Student: The target is the type 4 pilus biogenesis protein from Neisseriaceae.

Target sequence: MMTTPDAPAKTLFLKIEDQAMLYHCYMPFLTHGGLFVPTEDLPDLGDEVFLSVEIGGENHVLPVRAAWINPARTSAQRPRGVGLAFGTQEACQKLKSLIEAELGNDIRSDRLTFTL

Starting binder: DEYFDIFMDKIEKFLHRIKRKLINYFIKLDEVMAYFSKKKEELIEKIQKKLGKGISDKELKKVIDELDEELKKIDKKINKLIKKAKKKQ

Here is the predicted structure of the unmutated complex.
């Protein structure tokens, strides 16, 4: 009996349908940027996972790292989920640039997001 | 569940305060946020372990005191980052 099961690489999915959701999900306080994913399927902090995110009808698949957890019983303003830090990979940095261009001055807003 | 709500309210108020403090600075918080998230989860686990057995006022006070102490540490770290950012201007 050959039983060396490997856990498959975890992929989290996010669809960002408008600029308001993009603002709430984006994490500008991380060195390379990041996105928050509302989800019940929480990785452990530090876990490396993949993020599949749709923005403006365009899909992006990125390697990311869990950097923040919102637990259950948060308000609607802070749903349960995981903040995913981007790395230095080209796909991550291209997406960071796209998001920051779309958000403009909102990356310095004092309005609530899903994280900070 | 009442104690969990008190705990989460303190965290919510703290996050609002640090966001206002940081709004005019381009400070990266990777290490601070990772530390905070880890300690928050550790303390939540302590509260949740007590749910099935009840929690005494003494136990609740200890967990709340631990949270307050961790928030002070984080606030000191953030103040250092702000001071450092001001020197680069």
């Amino acid at each position: 009996m050959m039983t060396t099961p490997d856990a498959p690489a975890k992929t989290l999915f996010l669809k960002i349908e408008d600029q308001a959701m993009l603002y709430h999900c984006y994490m500008p306080f991380l060195t390379h940027g990041g996105l928050f994913v509302p989800t019940e399927d929480l990785p452990d902090l530090g876990d490396e996972v993949f993020l599949s995110v749709e923005i403006g009808g365009e899909n992006h698949v990125l390697p990311v790292r869990a950097a923040w957890i919102n637990p259950a019983r948060t308000s609607a303003q802070r749903p349960r989920g995981v903040g995913l830090a981007f790395g230095t990979q080209e796909a991550c940095q291209k997406l960071k640039s796209l998001i920051e261009a779309e958000l403009g001055n909102d990356i310095r807003s004092d309005r609530l997001t899903f994280t900070l | 569940d009442e104690y969990f709500d008190i705990f989460m309210d303190k965290i919510e108020k703290f996050l609002h305060r640090i966001k206002r403090k940081l709004i005019n600075y381009f400070i990266k918080l990777d290490e601070v946020m990772a530390y905070f998230s880890k300690k928050k989860e550790e303390l939540i686990e302590k509260i949740q372990k007590k749910l099935g057995k009840g929690i005494s006022d003494k136990e609740l006070k200890k967990v709340i005191d631990e949270l307050d102490e961790e928030l002070k540490k984080i606030d000191k770290k953030i103040n250092k980052l702000i001071k450092k950012a001001k020197k680069k201007q």

All structures and binding effects here are computed, not measured.

Do the binder replacements L29Q and S37Q make it bind the target better?

Tutor: No, predicted binding stays about the same. In the binder's loop, Q29 stops packing against target F29 but keeps their backbone hydrogen bond. In helix 2, Q37 preserves serine's contacts with target L45, W68 and I69. The starting design remains the baseline.

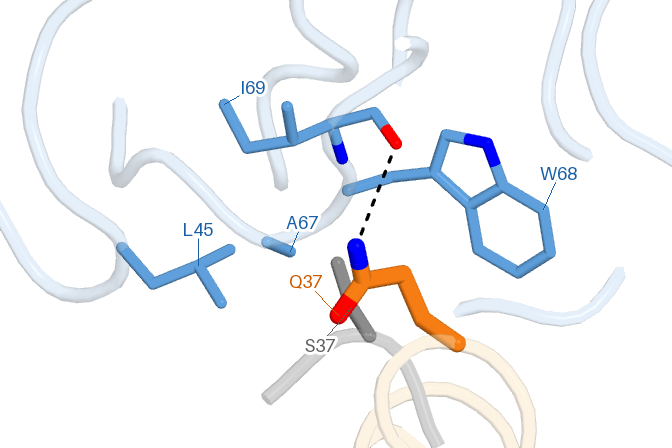
S37Q beside target L45, W68 and I69, with the old side chain gray, the new one orange and target residues blue. Dashes in these pictures mark polar contacts in a single prediction; the description keeps to bonds found in a majority of the models.

Student: How would E12Q with K38D change the interaction?

Tutor: It would weaken it greatly, by prediction. Binder E12, in helix 1, loses its salt bridge and packing with target R78, while position 38 only grazes target L45 either way. Both replacements alter charge, and their effects can't be separated.

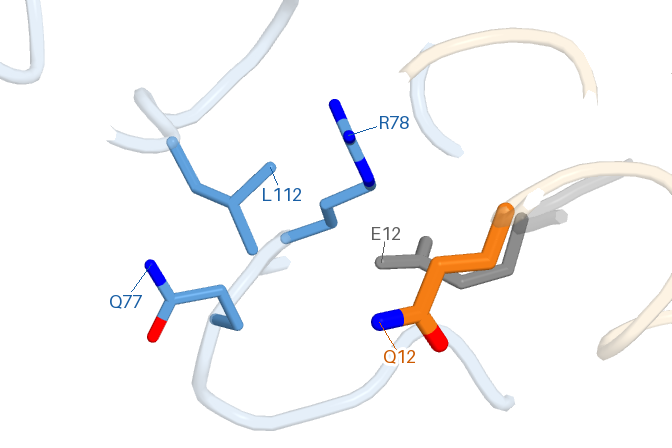
E12Q near target Q77, R78 and L112.

Student: Would K19E with L29Y hurt the binder's grip?

Tutor: Yes, modelled binding is far weaker, with no reliable placement of the binder. In the baseline, binder K19 lies against target D110 and L116 and hydrogen-bonds to the backbone of target R111 and L116. Glutamate may be repelled there, though the bulky tyrosine could also disturb the binder's loop.

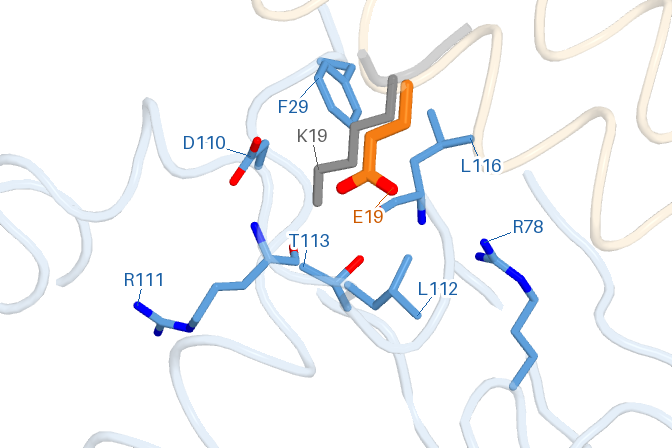
K19E with target D110, R111 and L116.

Student: Do D5E and K28S strengthen or weaken the complex?

Tutor: They weaken it in the prediction. Binder position 5 loses a marginal contact with target R73. Binder S28 still touches target T31 but lacks lysine's hydrogen bond to the target's P28 backbone, a plausible cause.

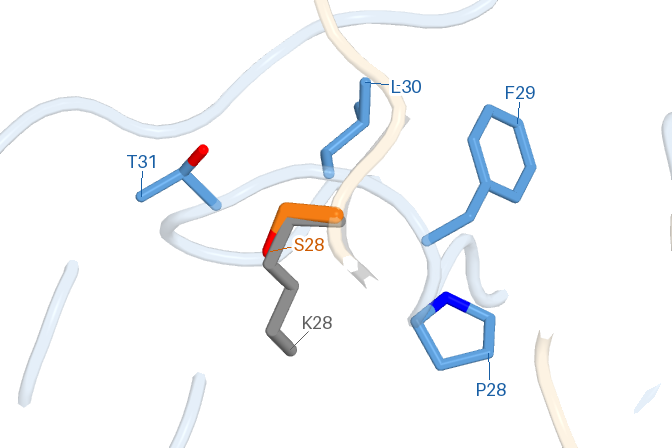
K28S beside target P28, F29 and T31.

Student: Is the variant with K19Q and K40I worse at binding than the baseline?

Tutor: Yes, it is predicted to be far worse, and its position on the target is uncertain. Glutamine removes binder K19's charge, while isoleucine cannot supply binder K40's side-chain hydrogen bond to the target's I69 backbone. I suspect position 19, but neither replacement is isolated.

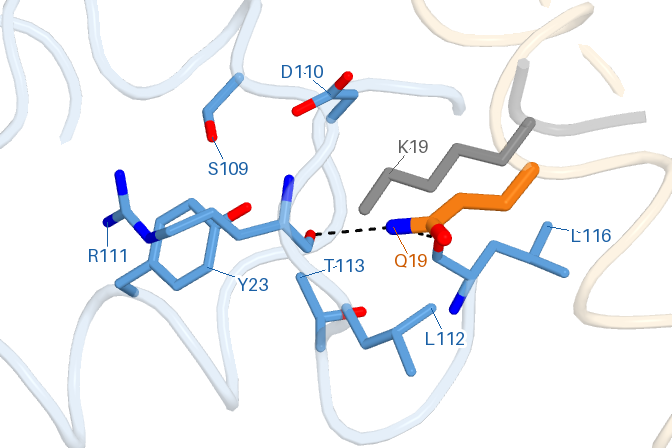
K19Q with target D110, R111 and L116.

Student: How does A34V look for binding?

Tutor: Very promising: computed binding improves greatly. Alanine in helix 2 hardly reaches target A67, whereas valine packs against it. The two extra methyl groups probably fill a small hydrophobic gap. This variant becomes the baseline.

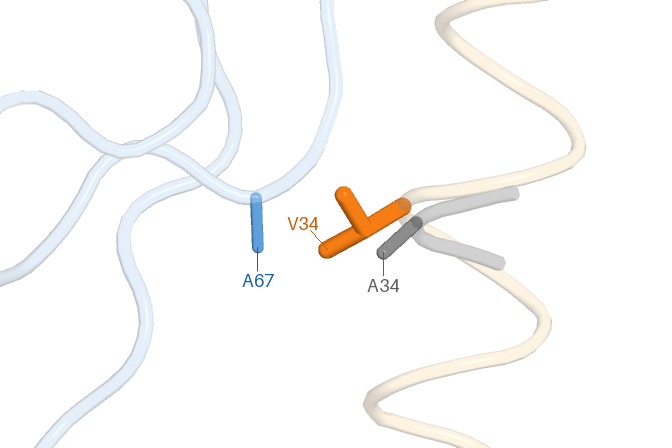
A34V beside target A67.

Student: Does E12A make the binder bind better?

Tutor: No, predicted binding stays about the same, so the baseline stands. Alanine gives up the salt bridge and only brushes target R78. That bridge appears dispensable, so losing it may not explain the earlier drop with E12Q and K38D.

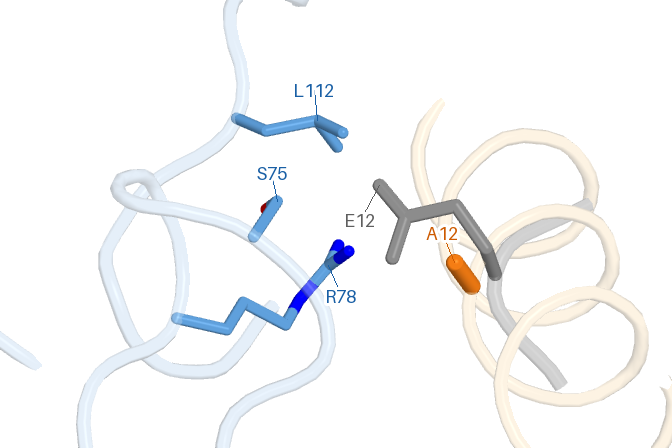
E12A near target S75, R78 and L112.

Student: How would E41T change the interaction?

Tutor: It likely wouldn't change it, by prediction. Glutamate in helix 2 rests against target I69, and the shorter threonine scarcely reaches it. Neither that contact nor the charge seems to contribute much.

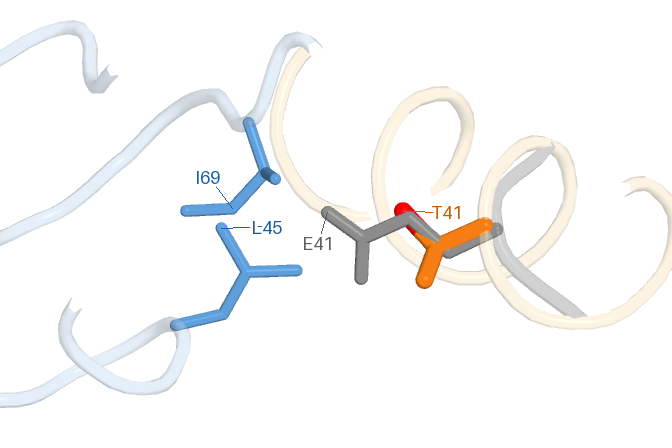
E41T near target L45 and I69.

Student: Would S37T hurt the grip?

Tutor: No, modelled binding holds steady. Threonine keeps the packing with target L45 and W68, and trades serine's hydrogen bond to the target's I69 backbone for packing against that residue. The exchange appears even, and the baseline keeps serine.

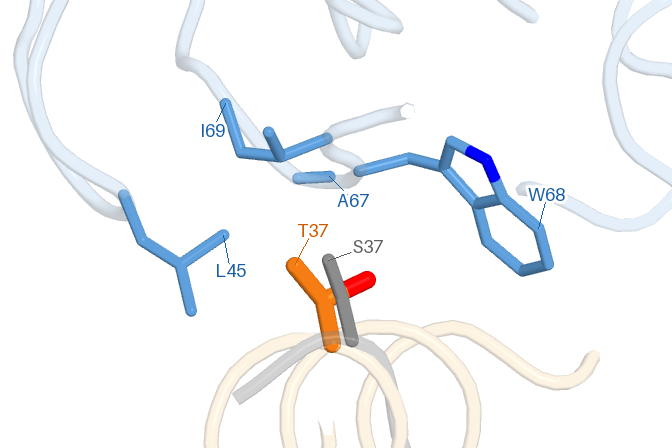
S37T beside target L45, W68 and I69.

Student: Do E12L and F26R strengthen or weaken the complex?

Tutor: Neither, in the prediction. Binder L12 drops the salt bridge to target R78. In the binder's loop, arginine replaces phenylalanine's packing on target R108 with a nearby like charge. That looks unfavorable, and the contacts don't explain why it is tolerated.

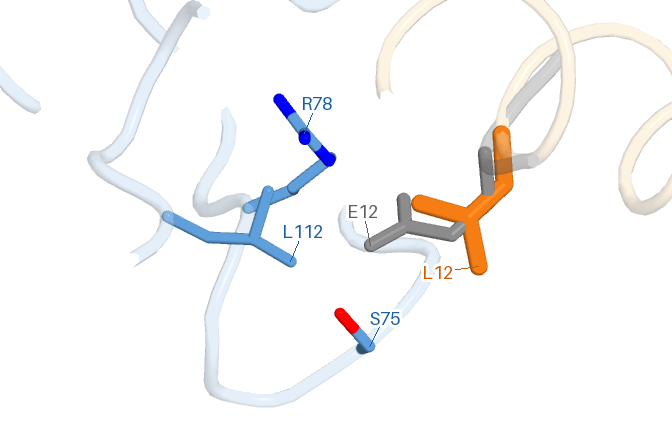
E12L near target S75, R78 and L112.

Student: Is the variant with F26S and L29I worse than the baseline?

Tutor: No, it is predicted to bind better, and both replacements carry forward. Binder S26 hydrogen-bonds to target R108 where phenylalanine packed. Binder I29 loses leucine's packing on target F29 but retains the backbone bond, while binder I23 gains contact with that ring. A small polar group may suit the arginine, though the credit belongs to the pair.

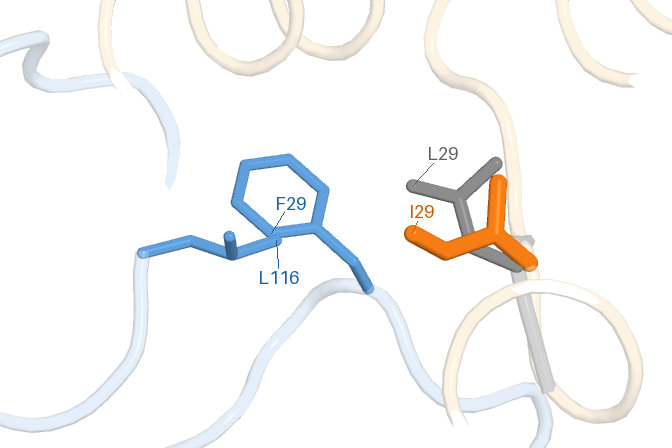
L29I with target F29 and L116.

Student: How do E12M and D30V look for binding?

Tutor: Very poor; computed binding deteriorates sharply. Binder M12 packs against target R78 without a salt bridge. Binder V30, at the start of helix 2, still touches target L30 and T31, but loses aspartate's hydrogen bonds to the backbone and side chain of target T31. Since position 12 tolerates alanine, those bonds are the likelier loss.

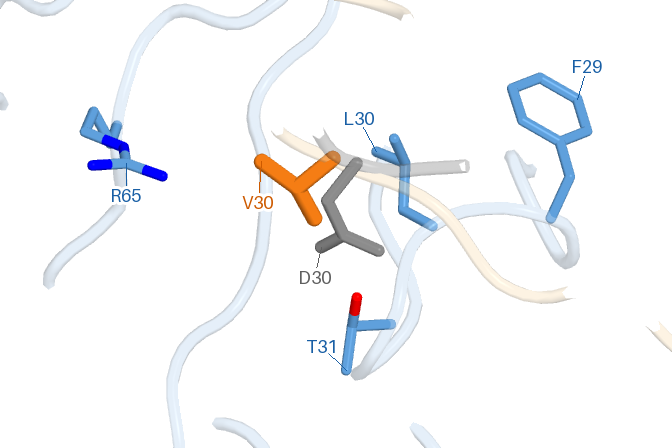
D30V beside target L30 and T31.

Student: Do K19M and S26D make the binder bind better?

Tutor: No, it is predicted to bind worse. Methionine preserves lysine's packing on target F29, D110 and L116, but cannot hydrogen-bond to the backbone of target R111 and L116. Binder D26 loses serine's bond to target R108, despite its complementary charge. Either loss could matter.

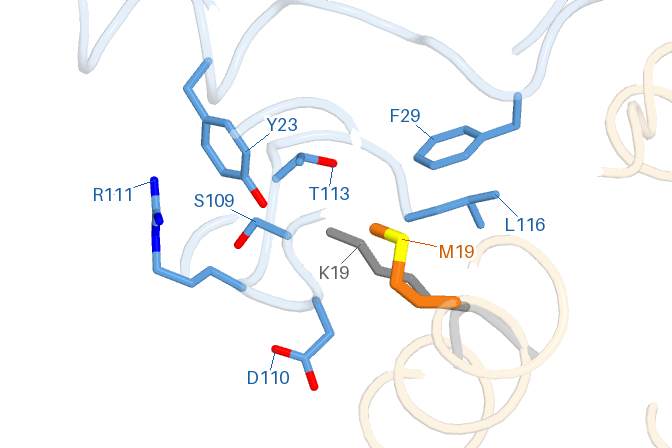
K19M with target F29, D110, R111 and L116.

Student: How would L22F with S37T change the interaction?

Tutor: It would weaken it greatly, by prediction. Binder L22 touches target F29, and phenylalanine also reaches target P28 and R108, but binder K19, I23 and K28 all lose their packing on target F29. Binder T37 again trades its hydrogen bond for packing. That was neutral alone on an earlier baseline, so crowding by the new ring seems likelier.

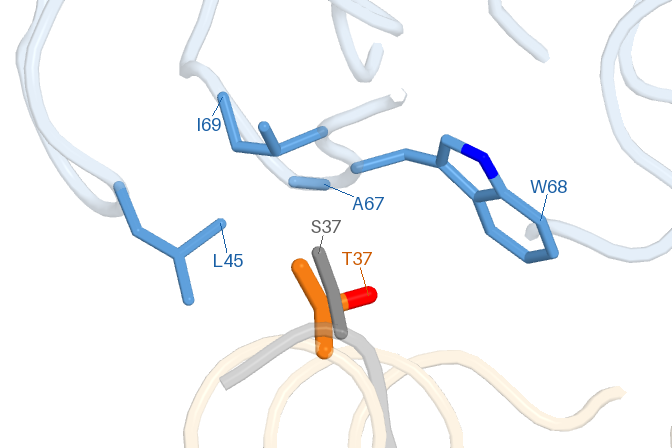
S37T with target L45, A67, W68 and I69.

Student: Would E12M with L15H hurt the grip?

Tutor: Yes, modelled binding weakens. Binder M12 has no lasting contact in place of the salt bridge. Binder L15, in helix 1, packs against target W68, R78 and L116, and histidine keeps only the last. A polar ring may suit this largely hydrophobic spot less well, though methionine could share the blame.

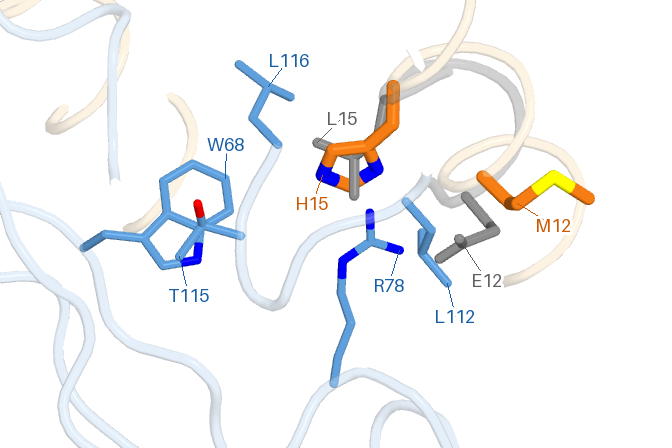
L15H and E12M near target W68, R78 and L116.

Student: Do K40Y and E41V strengthen or weaken the complex?

Tutor: They strengthen it in the prediction, giving a new baseline. Binder Y40 gives up lysine's hydrogen bond to the target's I69 backbone but keeps contact with target W68, and binder V41 stays against target I69. Both now also pack on target P71. Covering these nonpolar side chains probably outweighs the lost bond.

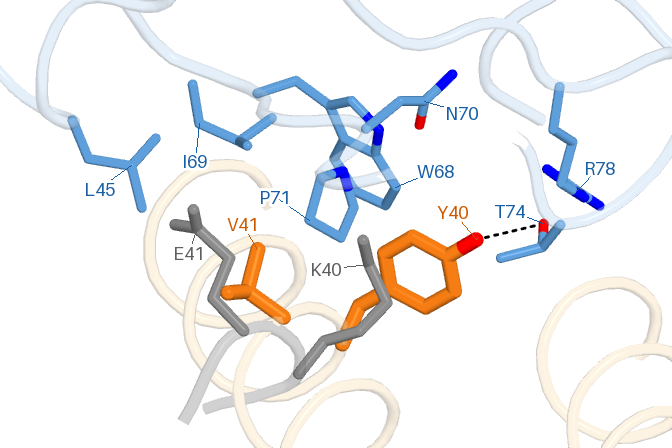
K40Y and E41V beside target W68, I69 and P71.

Student: Is the variant with M8I and D30N worse than the baseline?

Tutor: No, predicted binding is comparable, and neither is kept. Binder I8 packs on target T74 as methionine does. Binder N30 preserves aspartate's hydrogen bonds to target T31, suggesting that bonding matters more than charge here.

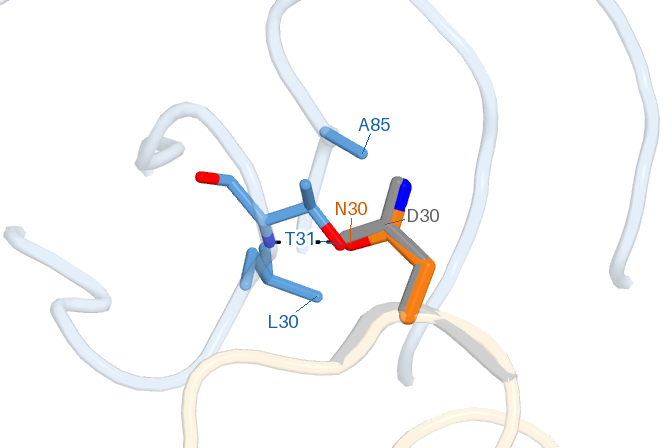
D30N beside target L30, T31 and A85.

Student: Which design is best overall?

Tutor: The one carrying F26S, L29I, A34V, K40Y and E41V. Its predicted binding is far better than the starting design's, and its interface is modelled with confidence.

Final binder: DEYFDIFMDKIEKFLHRIKRKLINYSIKIDEVMVYFSKKYVELIEKIQKKLGKGISDKELKKVIDELDEELKKIDKKINKLIKKAKKKQ

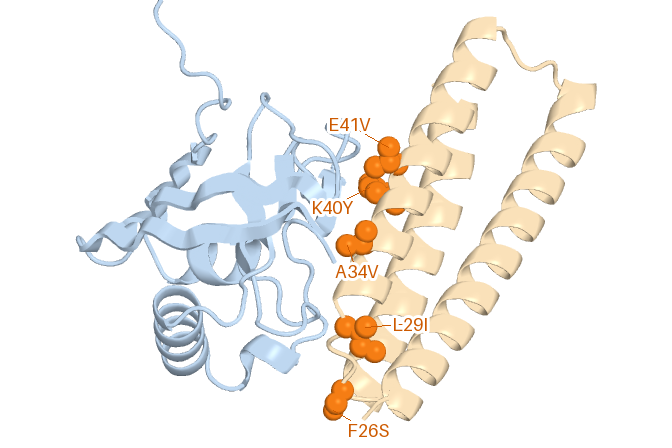
The whole final complex, with the target pale blue, the binder pale orange and side chains that differ from the start as orange spheres.

Student: What does this target want from a binder?

Tutor: The predictions favor nonpolar packing along helix 2. Binder V34 against target A67 is the clearest single gain. Binder M33 and F36 cover target W68 and L116, and the Y40 and V41 pair extends the packing to target P71. In helix 1, the predictions favor leucine at 15, against target L116, and at 22, against target F29.

They also favor well-placed polar groups: lysine at binder 19, reaching the target backbone around D110, R111 and L116, and aspartate or asparagine at 30 for target T31. In the binder's loop, serine at 26 with isoleucine at 29 does well, alongside lysine at 28 and the backbone bond to target F29. Binder positions 12 and 37 tolerate some variety.

The changes to avoid are removing binder K19, shortening K28, and putting a nonpolar residue at 30, histidine at 15 or a bulky ring at 22. Each comes with a second replacement, so these warnings are inferences from the predictions.